Q: What chemical problem does this site pose for a binder?

A: The target, a STAS domain-containing protein from an unclassified Streptomyces, presents a largely helical surface where leucines and valine lie beside acidic and basic side chains. A binder must cover the greasy parts while giving nearby polar groups suitable partners. All structures and outcomes here are computed, and none has been checked by experiment.

Q: The target sequence is: MSRSEGAGEAVVTRPRAAGSVWVIALRGEFDFESSPGVDEAITQALRTDSSPIVFDVTEVGFCDSQLLGSLLRAARERHAGLIGAGSLMRRLTEVTGTGHLLVHYADLDSACAALADGPQRG

The starting nanobody, numbered sequentially along its chain, is: QVQLQESGGGLVQPGGSLRLSCAASGSIDSGYLVGWYRQAPGKQREPVAISFGSGGPYYAEPVKGRFTISRDNAQNKVYLQMNSLKPEDTAVYYCWLLDLRDFEESWGQGTQVTVSS

The two are predicted to dock like this:
């Protein structure tokens, strides 16, 4: 019952429309038990339309392999990007070589502009 | 410290199959990435397959469609199913684990795979 409940609890928002993209915000420390909520939010965006997805990772304290996997799944289905990444999230995409799929943007406006205008080069 | 032990290597003819197994000394949870690297004679160690959980695995281009990484959570084991083996797949294969909290790597001792007529 222990420490995985409540402590560093992961939160994922429902996708919200923001200009030309969907935004899904993530907060907290992610583990195996948080994966269904993340996958549900992604699935909701994917089913609604073909708009790109921006993940706001500003308040992510820890990104486990399941969260990374879910983000990569979304990025394979459509253009996707990250905003709000701290040093650990930037290091994660660098070490894993995933930065070409999960492109880092400075803010939501920059992500919207880049994703609306074509390929994920920003 | 998680310790890794590979098994399942051996000599096989071209077109054959092998299943590599990696046993971890402790529980492997989602705080770790796991995968397989290989090192052929005279070459640098290179990634072969990396598990990203629900996002689907990474596979190096030469092995796509032929190799499959999988995990048995109950036994703390990671597998590499290798089908349609080619002489170019000859290498020592290493189980690899990355701790996502500090990006420290752990390696097994390696298991030899030899694909030869």
């Amino acid at each position: 019952m222990s420490r995985s409940e409540g402590a560093g609890e992961a939160v994922v928002t429902r996708p919200r429309a923001a200009g030309s993209v969907w935004v899904i915000a993530l907060r907290g420390e992610f583990d195996f038990e948080s994966s269904p909520g993340v996958d549900e939010a992604i699935t909701q965006a994917l089913r609604t339309d073909s708009s790109p997805i921006v993940f706001d990772v500003t308040e992510v304290g820890f990104c486990d392999s399941q969260l990374l996997g879910s983000l990569l799944r979304a990025a394979r289905e459509r253009h996707a990007g990250l905003i709000g990444a701290g040093s650990l999230m930037r290091r994660l995409t660098e070490v894993t070589g995933t930065g070409h799929l999960l492109v880092h943007y400075a803010d939501l406006d920059s992500a919207c502009a880049a994703l609306a205008d074509g390929p994920q080069r920003g | 410290q998680v310790q890794l032990q590979e098994s399942g290597g051996g000599l096989v003819q071209p077109g054959g199959s092998l299943r590599l197994s990696c046993a971890a000394s402790g529980s492997i949870d989602s705080g770790y990435l796991v995968g397989w690297y290989r090192q052929a004679p005279g070459k640098q160690r290179e990634p072969v397959a990396i598990s990203f959980g629900s996002g689907g695995p990474y596979y190096a281009e030469p092995v796509k469609g032929r190799f499959t990484i999988s995990r048995d959570n109950a036994q703390n084991k990671v597998y590499l199913q290798m089908n349609s083996l080619k002489p170019e797949d000859t290498a020592v294969y290493y189980c690899w684990l990355l701790d996502l909290r500090d990006f420290e790597e752990s390696w097994g001792q390696g298991t030899q795979v030899t694909v030869s007529s």

How do they meet?

A: The binder's CDR1 hydrogen-bonds to target D64 and S65, while CDR2 reaches the helix carrying L68, L72 and R76. CDR3 covers target F62 and the L88, R91 and L92 patch.

Q: The first step mutates the binder with F52I, in CDR2. Is the predicted binder better or worse?

A: Neither; it stays comparable. Isoleucine covers target L68, L72 and T96 as phenylalanine does, suggesting that the ring is dispensable. The start remains the baseline.

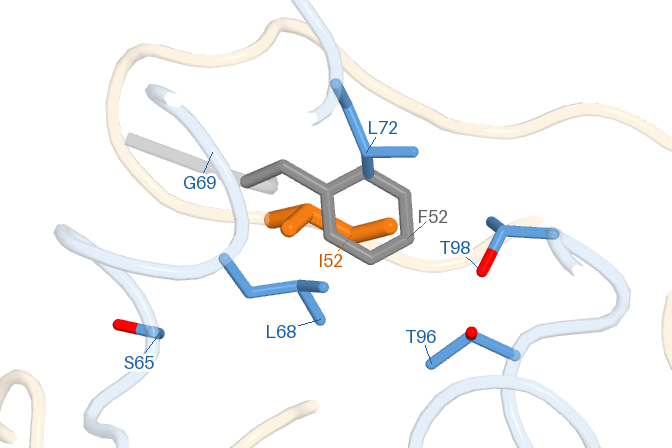
F52I near target L68, L72 and T96, with the old side chain gray, the new one orange and target residues blue. Each close-up shows one of several predicted models, with close polar atoms joined by dashes; the text follows the consensus of the predictions, so the two can differ.

Q: How would P57T, also in CDR2, change the interaction?

A: It is predicted to weaken it greatly. Proline has no steady target contact, yet the variant cannot be placed reliably. Contacts don't explain this; proline may support the loop's shape in this setting.

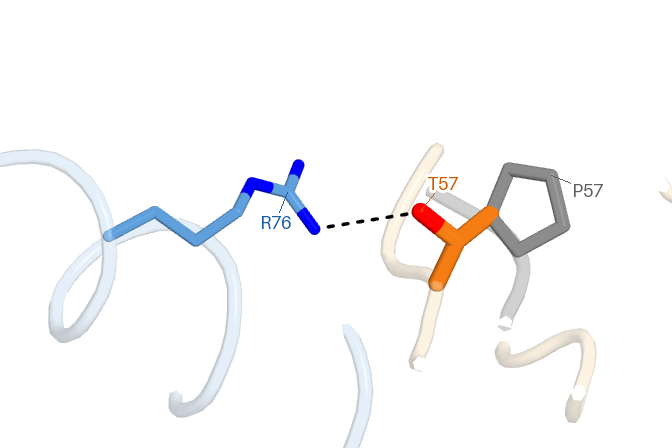
P57T beside target R76.

Q: What is the predicted consequence of L98F in CDR3?

A: Decline. Leucine grazes target V95, whereas phenylalanine lies against R91, L92 and V95. Despite gains elsewhere, binder F103 loses R91 and L92, so the new ring may be competing with its neighbor.

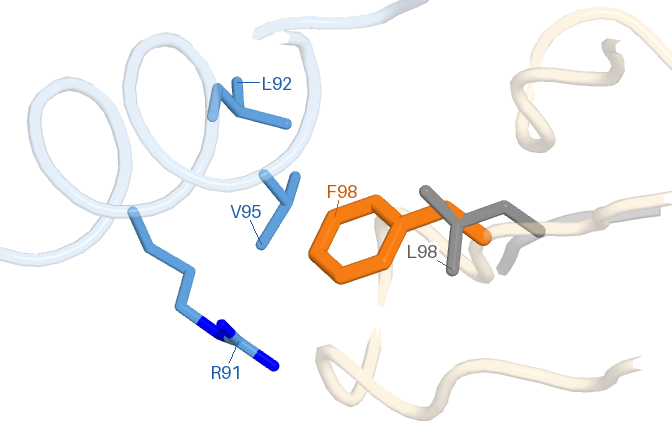
L98F with target R91, L92 and V95.

Q: Does S54E in CDR2 make a better or worse binder?

A: A far worse one, by prediction. The backbone hydrogen bond to target Q66 goes, and glutamate only brushes its surroundings. These include target D39, which might repel it.

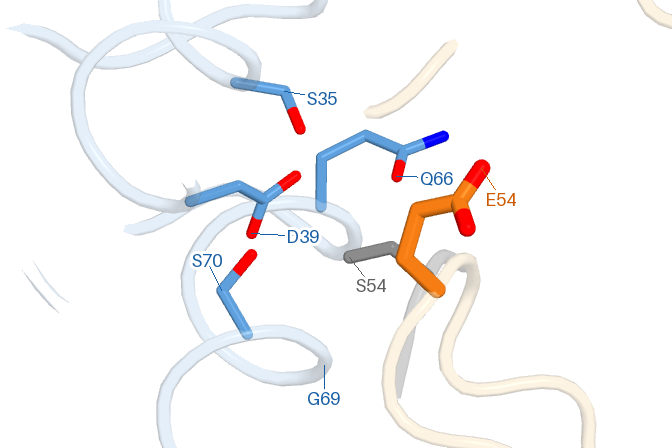
S54E near target S35, D39 and Q66.

Q: What would S30P in CDR1 do to the interaction?

A: Weaken it sharply in the model, which finds no reliable placement. Serine bonds to target D64 and, through its backbone, to S65. Proline has neither a hydroxyl nor a backbone NH, which probably disrupts that network.

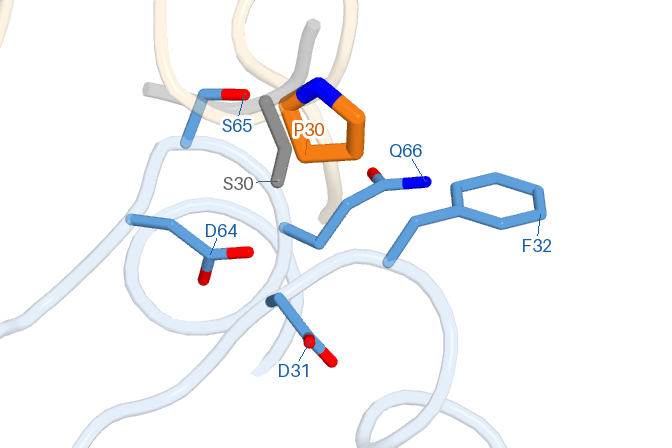
S30P laid onto the earlier pose, near target D64 and S65.

Q: What is the forecast for Y58Q in CDR2?

A: Improvement. Tyrosine has no steady contact, and glutamine only skims target L72, R76 and L101, so contacts explain little. A slimmer, flexible side chain may suit this edge. Y58Q joins the baseline.

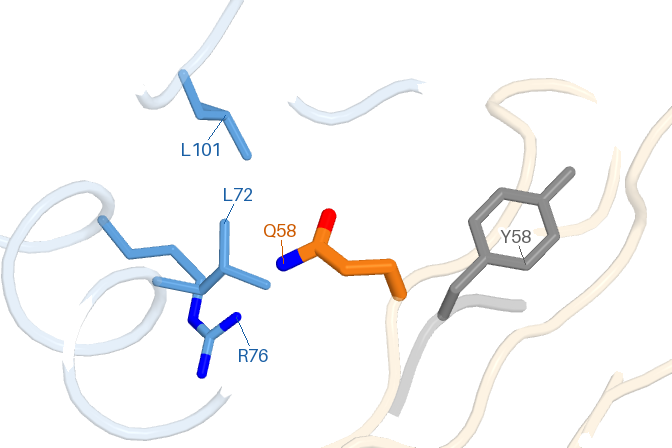
Y58Q with target L72, R76 and L101.

Q: Is G55W+L100I, spanning CDR2 and CDR3, better or worse?

A: Far worse, as modelled. Tryptophan bonds to target D39 and S70 and rests against G69 and R73, but glycine's backbone bond to R76 disappears. Isoleucine keeps target F62, D64 and S65 and adds L92. Added contact is no guarantee, and neither mutation can be blamed alone.

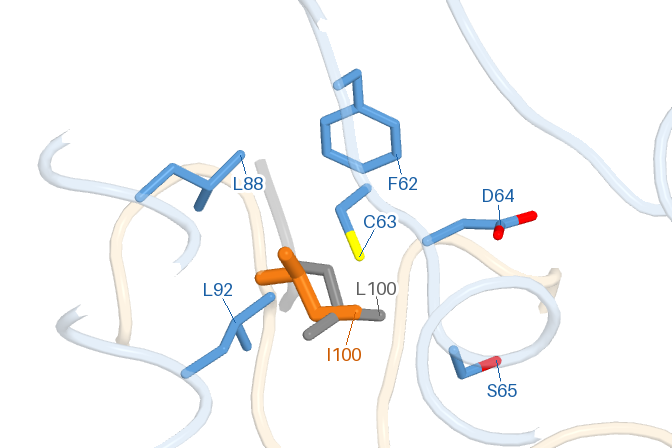
L100I with target F62, D64, S65 and L92.

Q: How would L33Y+F103Y, in CDR1 and CDR3, affect binding?

A: The predicted loss is large, and the complex becomes uncertain. In the baseline, L33 meets target S65, and F103 covers L88, R91 and L92. Extra bulk at the former or a buried hydroxyl at the latter could be responsible.

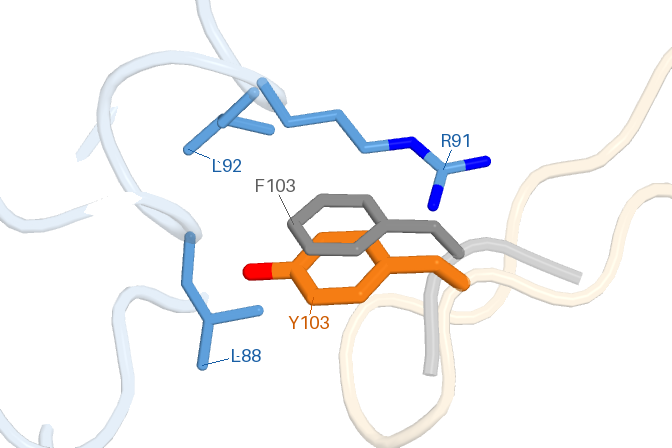
F103Y laid onto the earlier pose, beside target L88, R91 and L92.

Q: Can you sum up the prediction for S54R+G55T?

A: Decline. Arginine trades serine's bonds to target Q66 for contact with F32. Threonine bonds to the backbone of target G69, giving up glycine's link to R76. The old bonds seem more useful, though their separate worth is unknown.

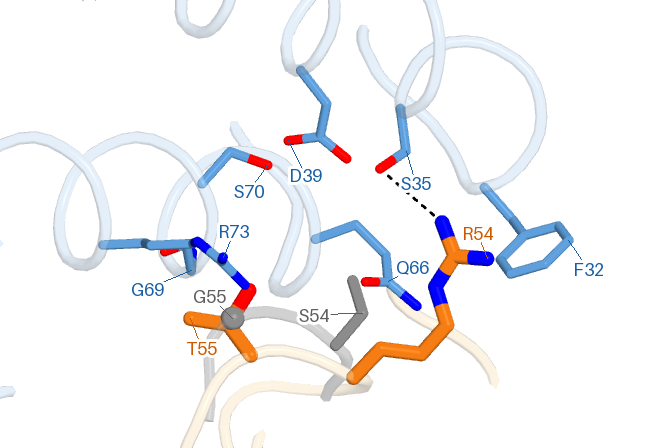
S54R+G55T near target F32, Q66 and G69.

Q: Is S30N+L100F a better or worse binder?

A: It is predicted to be far worse, with no dependable binding arrangement. S30 and L100 both sit against target D64 and S65, so enlarging them together may crowd that spot.

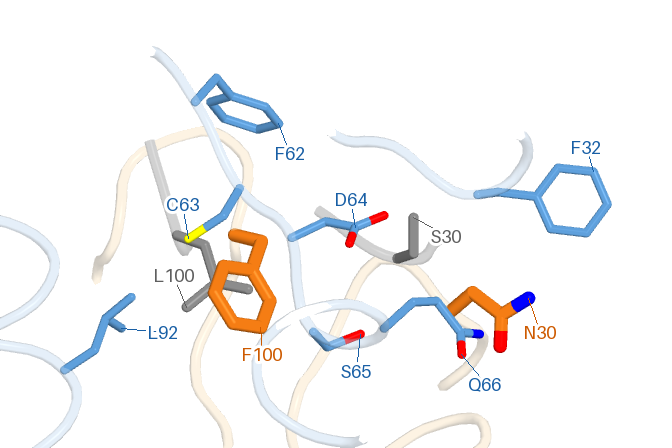
S30N+L100F near target F62, D64 and S65.

Q: How would F52L+G56N change the interaction?

A: It would weaken it, the model suggests. Leucine keeps target L68 and L72 but loses G69, and asparagine, like glycine, hardly reaches R76. Binder Q58 gains a bond to that arginine while G55 loses one, leaving the cause unclear.

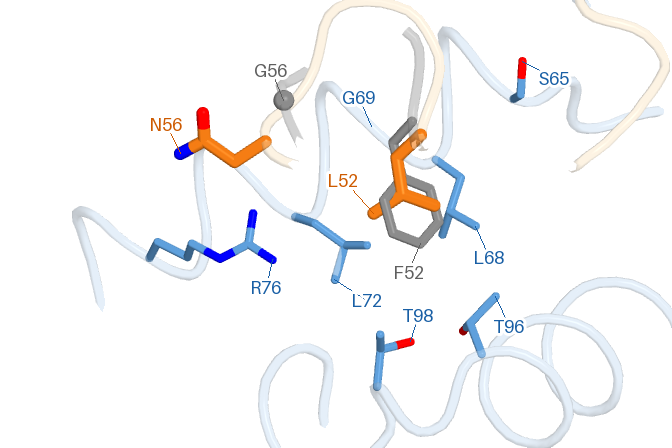
F52L+G56N with target L68, G69, L72 and R76.

Q: And the prediction for L98F, now alongside Q58?

A: Decline. Phenylalanine adds target L92 to leucine's contact with V95, and binder L100 also reaches L92. F103 loses nothing this time, so competition with it cannot fully explain the ring's poor showing.

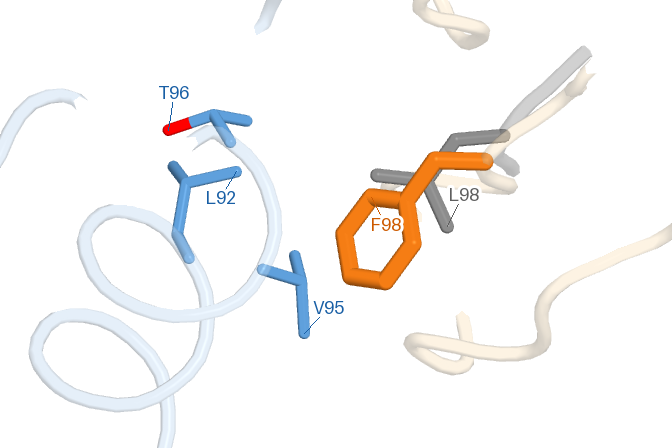
L98F with target L92, V95 and T96.

Q: Is F52I better or worse on this baseline?

A: Better, by prediction. Isoleucine keeps target L68 and L72 and swaps G69 for T96. Binder Q58 gains a bond to R76 and contact with T98, while S54 trades its backbone bond to Q66 for a bond to R73. The smaller side chain may let CDR2 settle differently once Q58 is present. F52I is carried forward.

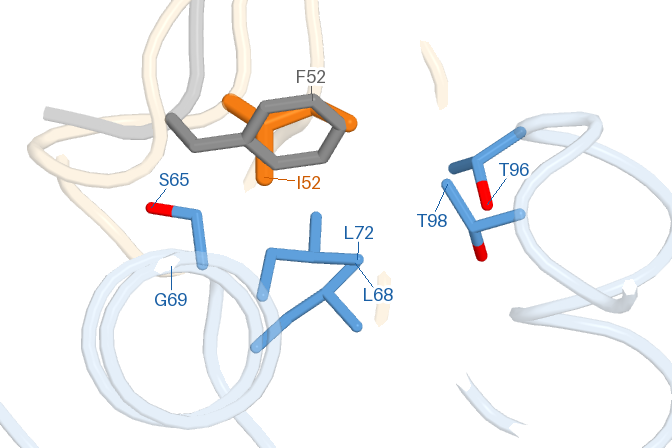
F52I with target L68, G69, L72 and T96.

Q: What would L98W+L100V do to the interaction?

A: Weaken it greatly, according to the model. Tryptophan reaches target R91 and V95, but valine keeps only F62, abandoning D64 and S65. Binder L33 gains contacts while F103 loses L92, suggesting an unhelpful rearrangement.

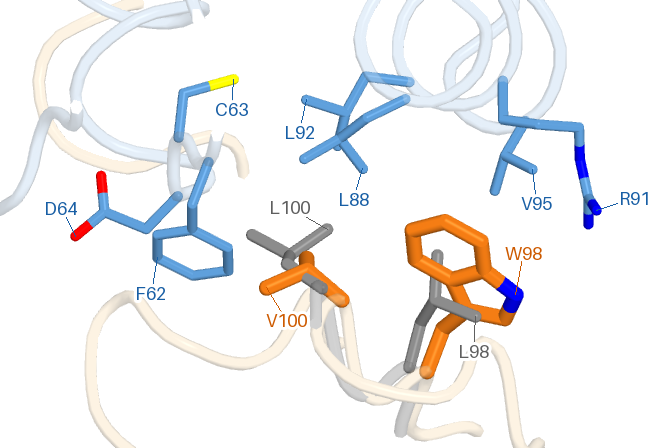
L98W+L100V near target F62, D64, R91 and V95.

Q: Briefly, what is expected of L98Q+F103P?

A: A steep decline, with no trustworthy placement. Glutamine puts a polar group near target V95, and proline removes the ring covering L88, R91 and L92. Either could be costly.

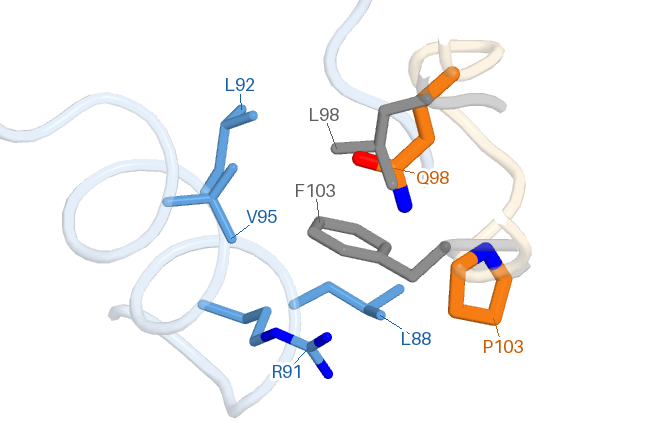
L98Q+F103P laid onto the earlier pose, near target L88, R91, L92 and V95.

Q: Does S30G make a better or worse binder?

A: A worse one, as computed. Glycine preserves the backbone bonds to target S65 but loses all contact with D64. This points to value in the serine side chain itself, whose hydroxyl suits a carboxylate.

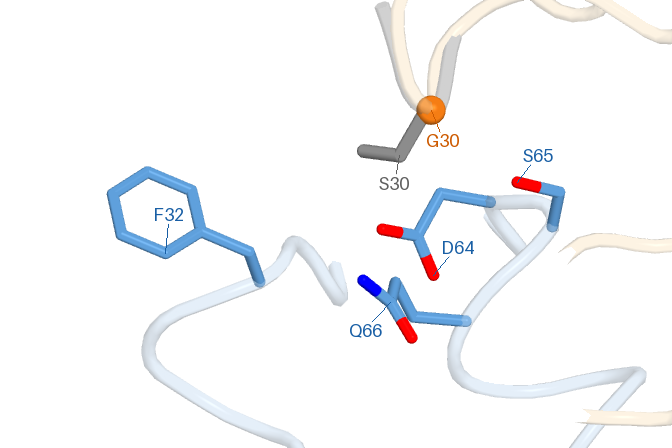
S30G beside target D64 and S65.

Q: How would G56Q+P57T change the interaction?

A: It is predicted to strengthen it. Where glycine had no steady contact, glutamine lies along target G69, L72 and R73 and bonds to R76. Threonine's backbone also bonds to R76, which proline merely grazed. Binder S54 lets go of R73 and returns to Q66.

P57T alone fared badly on the starting design, so its effect seems to depend on its neighbors, but neither mutation is isolated here. Both enter the baseline.

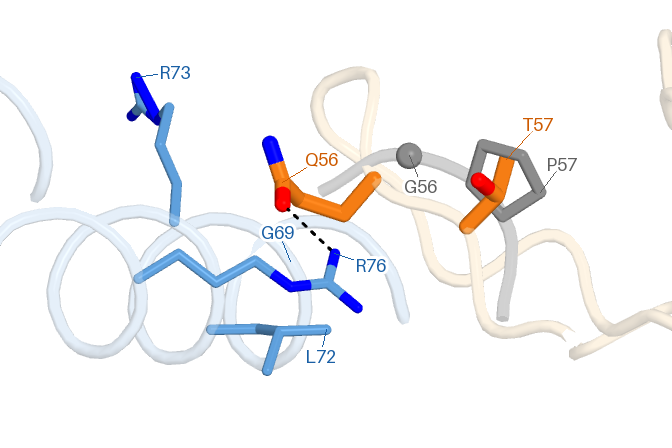
G56Q+P57T with target G69, L72, R73 and R76.

Q: What is the short forecast for S30G+I52F?

A: A large decline. Glycine again loses target D64. Phenylalanine extends beyond L68 to L72, T96 and T98, but binder Q58 loses its bond to R76, W96 its contact with V95, and R101 its salt bridge to E29. The ring may shift the interface, though S30G is unfavorable by itself.

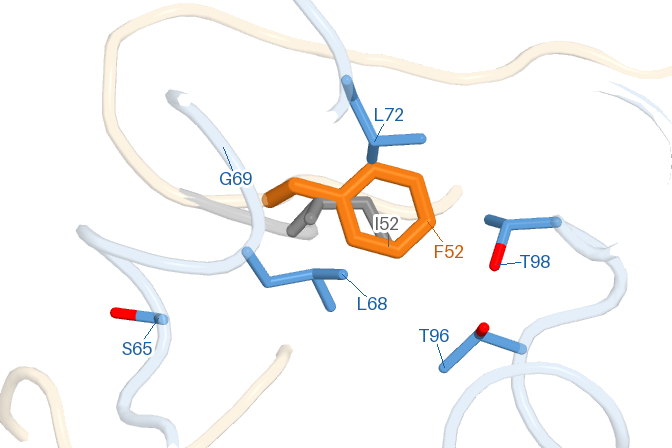
I52F with target L68, L72, T96 and T98.

Q: Which design is best overall?

A: The one carrying F52I+G56Q+P57T+Y58Q, all in CDR2. It is predicted to bind far better than the start, with a confidently modelled interface.

Its sequence is: QVQLQESGGGLVQPGGSLRLSCAASGSIDSGYLVGWYRQAPGKQREPVAISIGSGQTQYAEPVKGRFTISRDNAQNKVYLQMNSLKPEDTAVYYCWLLDLRDFEESWGQGTQVTVSS

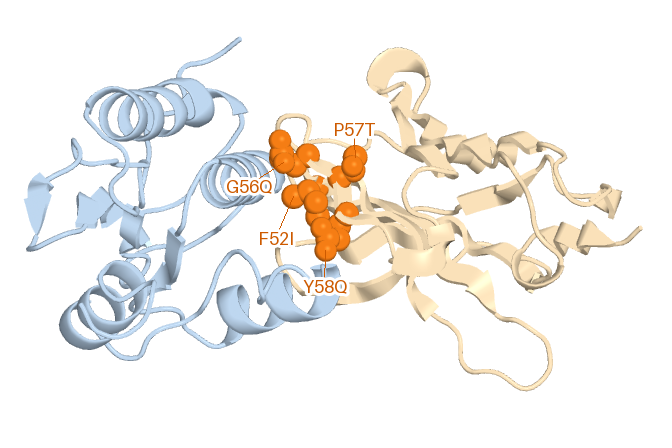
The final complex, with the target pale blue, the binder pale orange and side chains that differ from the start as orange spheres.

Q: What does this target want from a binder?

A: The predictions favor a small hydroxyl side chain at binder position 30, bonding to target D64 while the backbone holds S65. In CDR2, they favor compact, hydrophobic I52 against target L68, small S54 and G55 beside that helix, and hydrogen bonds to R76 from the Q56 and Q58 side chains and the T57 backbone.

The best model also retains hydrophobic contacts from binder L33 to target S65 and L68, W96 to V95, L100 to F62, and F103 to L88 and L92. Binder R101 supplies a positive charge for target E29.

The predictions argue against losing serine at binder position 30, placing glutamate at 54 or putting a ring at 98. Larger residues at 55 and replacements at 33, 100 and 103 also look risky, though they appear only in pairs. Positions 52 and 57 are best judged together with the rest of their loop.